# Mutating an antibody Fv against a bacterial acyl-CoA hydrolase

A lysine on a loop of this bacterial acyl-CoA hydrolase offers a positive charge at the end of a long, flexible side chain. It belongs to a site that also spans other loop residues, largely nonpolar strands and a helical patch. The binder is an antibody Fv, made of VH and VL. All structures and binding outcomes here are computed predictions, not measurements.

Target sequence: MNDSPDPRTCLPAHRQPELRVMPMPADLNPEGNVFGGWIMSMVDIAGAIPAHRRARSRVATVAVNSFAFRQPVSVGDLVSFYAEVVATGRSSVTVDVEVYAERDLENPVVVKVTEARLTYVALDEHGRKQLVPPASPAAPERPAPPSHS

Starting Fv: VH: DVQLQESGPSLVKPSQTLSLTCSVTGDSVADGFWSWIRKFPGNRLEYMGYVADDGSPNYNPSLKSRISITRDTSKNQYYLDLNSVTTEDTATYYCANLFDGYWGQGTLVTVSA VL: DIVLTQSPATLSVTPGNSVSLSCRASQSVFYFLHWYQQKSHESPRLLIKAVSERVSGIPSRFSGSGSGTDFTLSINSVETEDFGMYFCQQSFNLPTTFGGGTKLEIK

Modelled complex:
Amino acid sequence: MNDSPDPRTCLPAHRQPELRVMPMPADLNPEGNVFGGWIMSMVDIAGAIPAHRRARSRVATVAVNSFAFRQPVSVGDLVSFYAEVVATGRSSVTVDVEVYAERDLENPVVVKVTEARLTYVALDEHGRKQLVPPASPAAPERPAPPSHS
Amino acid sequence: DVQLQESGPSLVKPSQTLSLTCSVTGDSVADGFWSWIRKFPGNRLEYMGYVADDGSPNYNPSLKSRISITRDTSKNQYYLDLNSVTTEDTATYYCANLFDGYWGQGTLVTVSA
Amino acid sequence: DIVLTQSPATLSVTPGNSVSLSCRASQSVFYFLHWYQQKSHESPRLLIKAVSERVSGIPSRFSGSGSGTDFTLSINSVETEDFGMYFCQQSFNLPTTFGGGTKLEIK
Repeated sequence: MNDSPDPRTCLPAHRQPELRVMPMPADLNPEGNVFGGWIMSMVDIAGAIPAHRRARSRVATVAVNSFAFRQPVSVGDLVSFYAEVVATGRSSVTVDVEVYAERDLENPVVVKVTEARLTYVALDEHGRKQLVPPASPAAPERPAPPSHS
Repeated sequence: DVQLQESGPSLVKPSQTLSLTCSVTGDSVADGFWSWIRKFPGNRLEYMGYVADDGSPNYNPSLKSRISITRDTSKNQYYLDLNSVTTEDTATYYCANLFDGYWGQGTLVTVSA
Repeated sequence: DIVLTQSPATLSVTPGNSVSLSCRASQSVFYFLHWYQQKSHESPRLLIKAVSERVSGIPSRFSGSGSGTDFTLSINSVETEDFGMYFCQQSFNLPTTFGGGTKLEIK
């Protein structure tokens, strides 16, 4: 008895979260867990930050390529959102988002709450899609294998 | 004005490959996400897949072993190939850009012996 | 796959009256829910994206609301050109899926 996969893990080393927040009491369901809508909104915001940086423009979510809700979030959790650009197209930016909860002040544990991959499209000031500029020389996009046709 | 237009056969025999072309004007298939959607008798719509702005496809898992979506940016076209069709593949096929909300007129493809 | 259930299947209305069309998702799609109109012999037309964002050129009598699993398209003061089929679509999980549609017809 006890051979369930252990959900405990560590925060990503040497990475900064895009968001680190505690849920408000109004974000809880009757059982004291955070509504999934709150998590999804924060995932979308967190992913958009590096996407906006890469596109140098507004972005809009085109697709949720994958989304896994693994653990609930409870009152008292400190929730950290990590996002990283993993691919770009001519007008799109694909981002991985990982979400961790830190809980239990006396016996602190970290669990992965959510992982998602989202694709954003770059937008001009009229809401039309536009090209993503070339990678900046000062902050080059890491060499992901091309997925070109 | 963005226009999408499907072309291809209206009748295909079972076990053959259904091949359709979408011709796009007013926008570039090299940018954005270009989908194939089909509408079965009885008004059920099914997403089949897309080709993205980096040329990579996404396919509905229900079709993954039979479907190929490709593009030719020089002709500003993208294509659907659906292998090993059966009568249950009879539908109206649309090309579409779902993000921008552009759809073709649709083409009825009947699969029968 | 996420199932979208639209109700009613058919809705009869006199022009000038207001209606609401329902879409219910089998699991939360958060705000990744969109509405289309399809008239006879025409292709679908995107009306509203992300629950409540009217697409440019769509009349203000169309509005959307809801969240999570329950969504509503409202048409205030239906006009004769509004009759046809209405579909909801979710883009939260691939494969994207569509509802079975609501036929809006003249009473």

Numbering runs sequentially along each chain, without an antibody numbering scheme. Binder residues carry the label VH or VL. Each variant is made from the baseline, the best design so far, and compared with it.

## VL F32→S

Next to the baseline, the VL F32→S variant is predicted to bind far worse. In CDR-L1, the phenylalanine lies against target M40, T61 and V64, linking the helical patch to a strand. Serine is too small and polar to cover that surface, which probably explains why the variant has no reliable binding pose. The starting design remains the baseline.

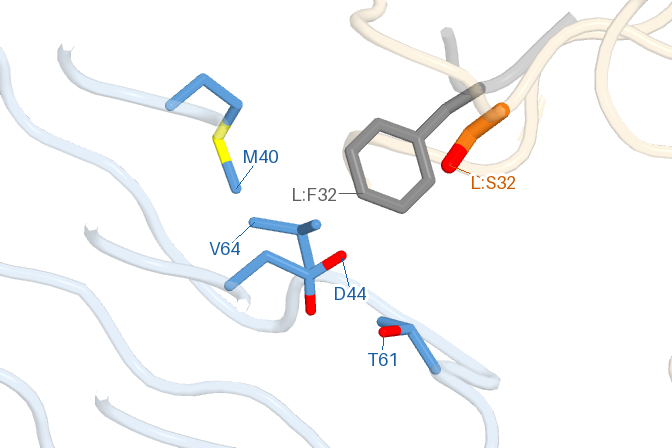
VL F32→S is overlaid on the baseline pose near target M40, D44, T61 and V64, with the old side chain gray, the new one orange and target residues blue. Dashes in these pictures mark polar contacts in a single prediction; the description keeps to bonds found in a majority of the models.

## VH D31→W

With VH D31→W, the modelled binder holds the target about as firmly. The CDR-H1 aspartate rests against target R90 and K129 and forms a salt bridge with R90. Tryptophan gives up the bridge but extends its contact to S91 and L131, while some packing by VH A30, VH F33 and VL F92 disappears. The gains and losses may cancel, and the aspartate stays.

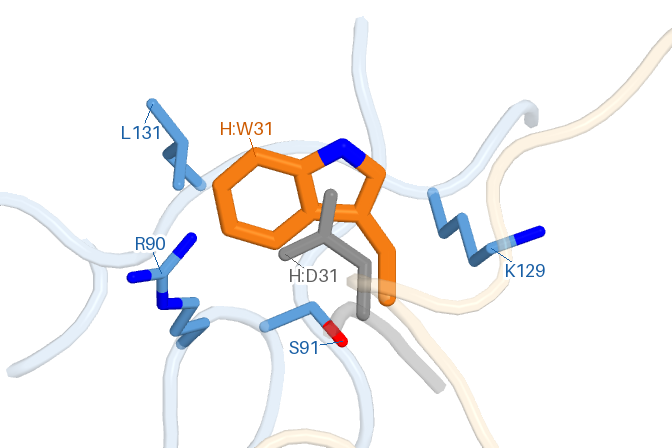
VH D31→W is shown with target R90, S91, K129 and L131.

## VH D27→S

It seems from the prediction that VH D27→S is highly unfavorable to binding. This CDR-H1 aspartate forms a salt bridge with target K129. Serine is shorter and uncharged, and no dependable pose emerges with it. The charge pair probably helps anchor the loop, so VH D27 is retained.

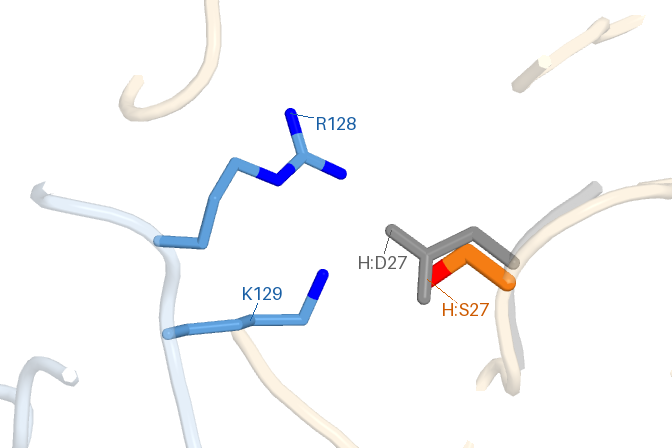
VH D27→S is overlaid on the baseline pose beside target R128 and K129.

## VH G32→A/D100→E

The VH G32→A/D100→E variant is expected to bind more strongly than the baseline. In CDR-H1, the glycine's backbone hydrogen bond to target S91 gives way to alanine packing against K129. In CDR-H3, the salt bridge to K129 is lost, and the longer glutamate only grazes the lysine.

Nearby, VH D31 takes over the backbone bond to S91 and reaches L131. VH A30 and VH D53 each lose a contact with R90, and VH F33 leaves T119. CDR-H1 may be settling into a better fit, but this variant cannot apportion credit between the mutations. Both enter the baseline.

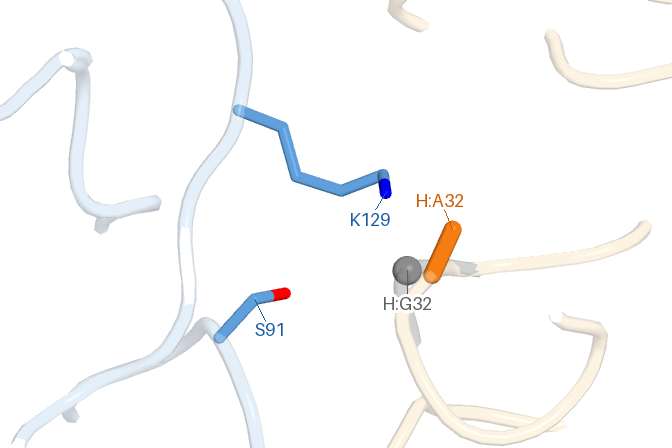
VH G32→A is shown with target S91 and K129.

## VH P57→L

Next to the baseline, the VH P57→L variant is predicted to bind better. Neither residue at this CDR-H2 position touches the target consistently, so contacts do not explain the gain. Removing proline's backbone constraint might let the loop adjust. The leucine is carried forward.

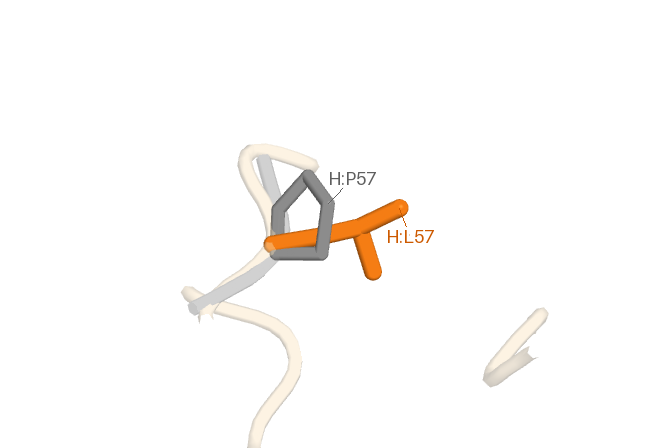
VH P57→L is shown with no target residue near enough to draw.

## VH D53→S

With VH D53→S, the binder is predicted to hold the target far less firmly. The CDR-H2 aspartate sits against target G89 and hydrogen-bonds to the backbone of R90, S91 and S92, as well as to the serine side chains. A carboxylate is well suited to gathering such closely spaced donors. A lone hydroxyl probably cannot replace it, and the variant finds no convincing pose. The baseline is unchanged.

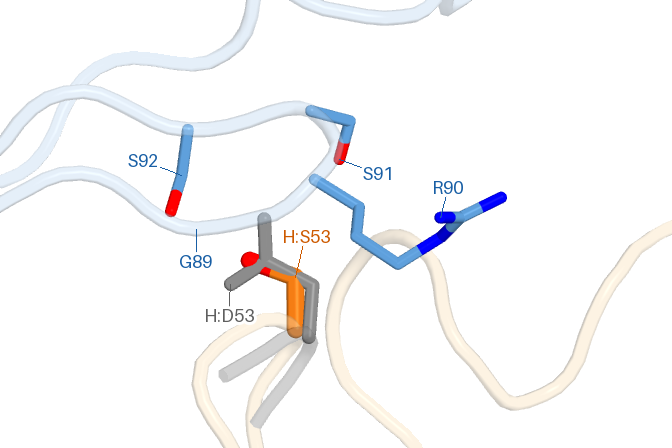
VH D53→S is overlaid on the baseline pose at target G89, R90, S91 and S92.

## VH D53→I/VL F92→I

The prediction suggests that VH D53→I/VL F92→I is highly unfavorable to binding. Isoleucine at VH 53 cannot accept hydrogen bonds from the target loop. In CDR-L3, it replaces a ring that lies against target V64 and F67. No reliable pose results, and neither mutation is kept. The preceding variant makes the missing aspartate a plausible cause, but the effect of VL F92→I cannot be separated.

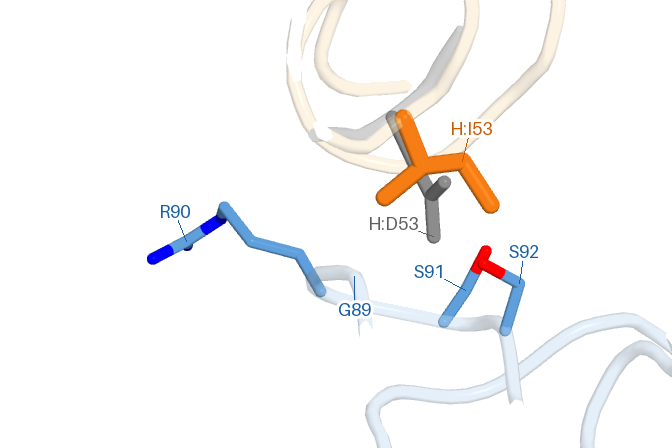
VH D53→I is overlaid on the baseline pose beside target G89, R90, S91 and S92.

## VL L94→N

The VL L94→N variant should, by prediction, bind more strongly than the baseline. This CDR-L3 position has no lasting target contact before or after the mutation, leaving the improvement unexplained at the interface. A polar side chain may simply suit the loop better. The asparagine joins the baseline.

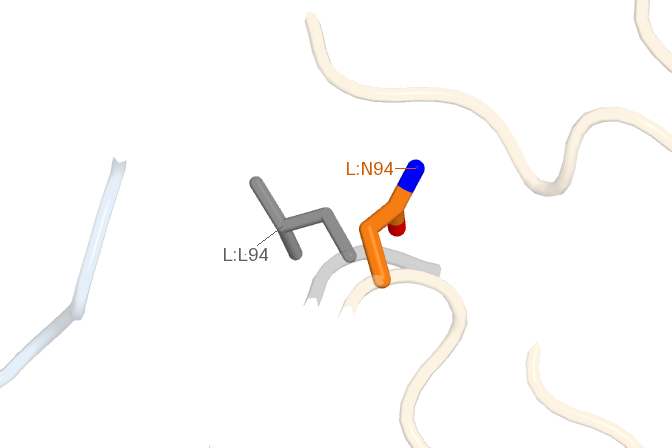
VL L94→N is shown with no target residue close enough to include.

## VH D31→N

Next to the baseline, the VH D31→N variant binds about equally well in the model. A hydrogen bond replaces the salt bridge to target R90, while the backbone bonds to S91 and K129 and the packing against L131 persist. Together with the tryptophan result, this suggests that negative charge is optional here. The baseline keeps its aspartate.

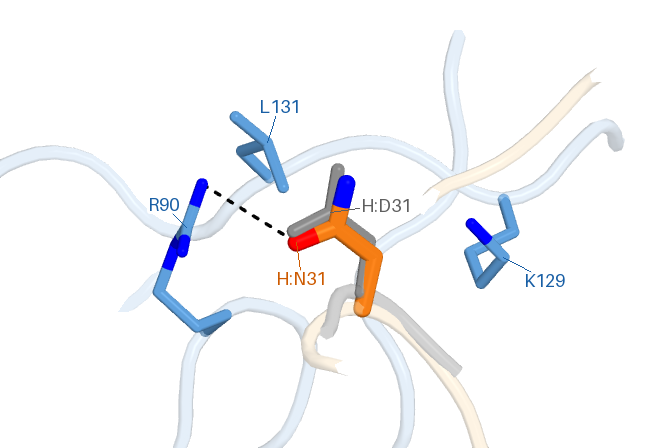
VH D31→N is shown with target R90, K129 and L131.

## VH F33→L

With VH F33→L, the modelled binder holds the target much less firmly. The CDR-H1 phenylalanine spans target V62 and S92, whereas leucine reaches only V62. VH D31 gains packing against R90, apparently without making up the loss. Hydrophobicity alone seems insufficient where a broad, flat ring can bridge neighboring strands. The phenylalanine stays.

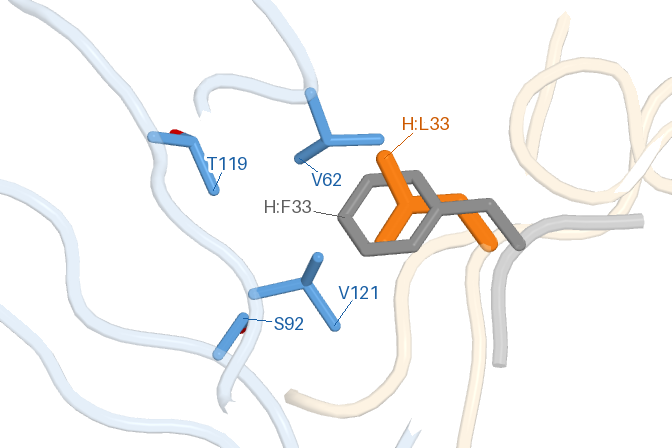
VH F33→L is shown with target V62, S92, T119 and V121.

## VH A32→G

Placed in the baseline, VH A32→G appears unfavorable to predicted binding. Glycine recovers its backbone bond to target S91 but loses the alanine's packing against K129. VH D31 gives up its S91 bond and its L131 contact. The variant falls behind even though VH E100 gains a salt bridge to K129 and VH A30 and D31 pack against R90.

This reversal isolates position 32 and supports keeping alanine, whose methyl group may both contact the lysine and restrain the loop. It also shows that an added salt bridge need not mean a better design.

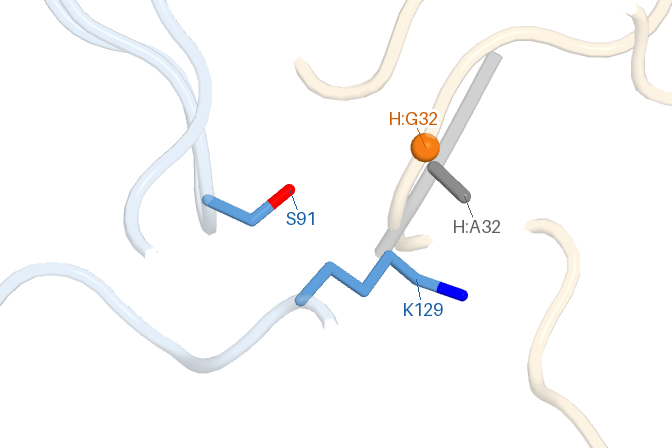
VH A32→G is shown beside target S91 and K129.

## VH D53→S with VL N94 present

The VH D53→S variant is expected to bind far more weakly than the baseline, which now includes VL N94. Once again there is no trustworthy pose without the aspartate's bonds to target R90, S91 and S92. The change in VL evidently does not compensate, and the aspartate is retained.

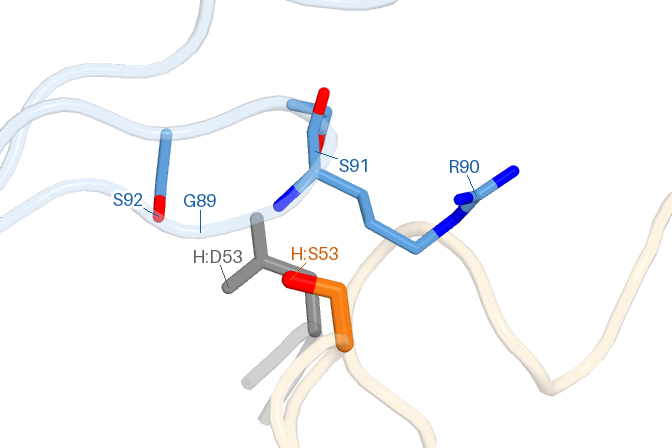
VH D53→S is laid onto the baseline pose near target G89, R90, S91 and S92.

## VL F30→L/F92→S

Next to the baseline, the VL F30→L/F92→S variant is predicted to bind about equally well. In CDR-L1, VL F30 covers target G36, G37, M40 and F69; leucine keeps G37 and M40 and adds S41. Serine at VL 92 loses the packing against V64 and F67, merely brushing M40 and V64. VL F32 also loses its M40 contact. These two rings appear replaceable as a pair, although one mutation could be offsetting the other. Neither is adopted.

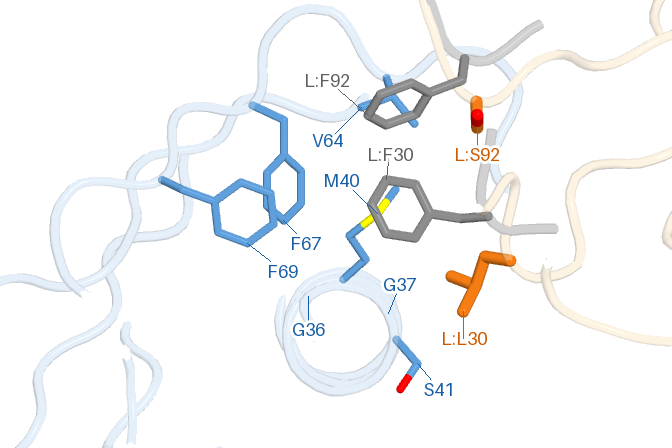
VL F30→L/F92→S is shown with target G36, G37, M40, S41, V64, F67 and F69.

## VH D53→H

With VH D53→H, the binder is predicted to hold the target far less firmly, and its pose is uncertain. Histidine can form hydrogen bonds, but its bulkier ring probably cannot reproduce the carboxylate's geometry against target R90, S91 and S92. The baseline stands.

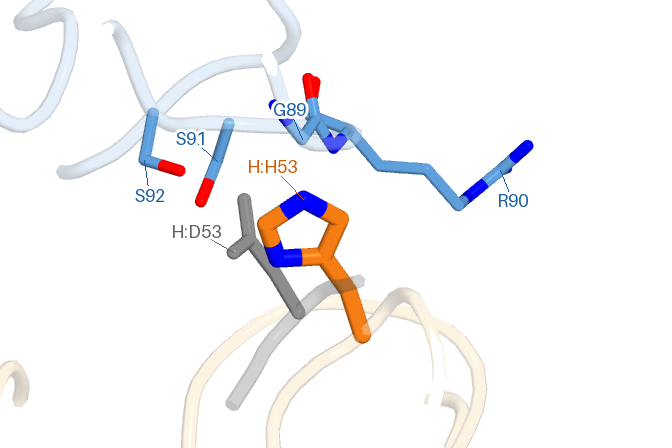
VH D53→H is overlaid on the baseline pose at target G89, R90, S91 and S92.

## VH D53→G

In the model, VH D53→G seems highly unfavorable to binding. Glycine leaves no side chain to meet the target loop, and no credible pose is found. Since small, polar and bulky replacements all fare badly, the likely requirement is the carboxylate's particular shape and charge. VH D53 remains.

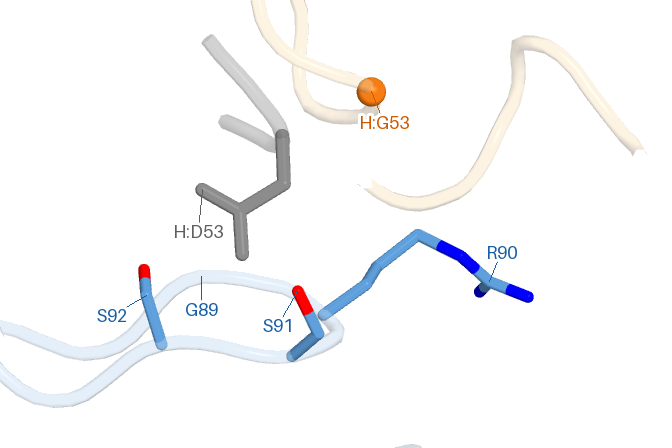
VH D53→G is overlaid on the baseline pose next to target G89, R90, S91 and S92.

## The resulting design

The best design carries VH G32→A/P57→L/D100→E and VL L94→N. It is predicted to bind far better than the starting Fv, with a confidently modelled interface.

Final Fv: VH: DVQLQESGPSLVKPSQTLSLTCSVTGDSVADAFWSWIRKFPGNRLEYMGYVADDGSLNYNPSLKSRISITRDTSKNQYYLDLNSVTTEDTATYYCANLFEGYWGQGTLVTVSA VL: DIVLTQSPATLSVTPGNSVSLSCRASQSVFYFLHWYQQKSHESPRLLIKAVSERVSGIPSRFSGSGSGTDFTLSINSVETEDFGMYFCQQSFNNPTTFGGGTKLEIK

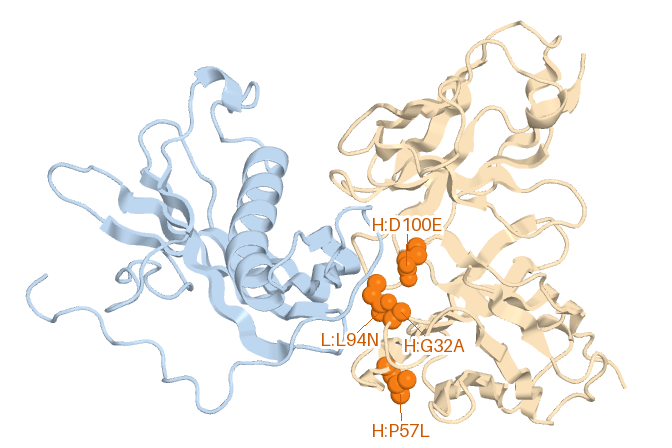
The final complex is shown with the target pale blue, the binder pale orange and the side chains that differ from the start as orange spheres.

## What the target asks of a binder

The predictions favor aspartate at VH 53 to engage target residues G89 to S92, and at VH 27 to pair with K129. They favor phenylalanine at VH 33, over V62 and S92, and at VL 32, over M40, T61 and V64. Alanine is preferred to glycine at VH 32. VH L57 and VL N94 help without steady contact, whereas the separate value of VH E100 is unknown.

VH F99 covers target A60, V62, V121 and L123, and VL Y31 hydrogen-bonds to D44, but neither is tested by mutation. VH 31 tolerates neutral and bulky residues, and VL 30 and 92 accept leucine and serine together. The changes to avoid, according to the predictions, are removing the carboxylate at VH 27 or 53 and shrinking the aromatic side chain at VH 33 or VL 32.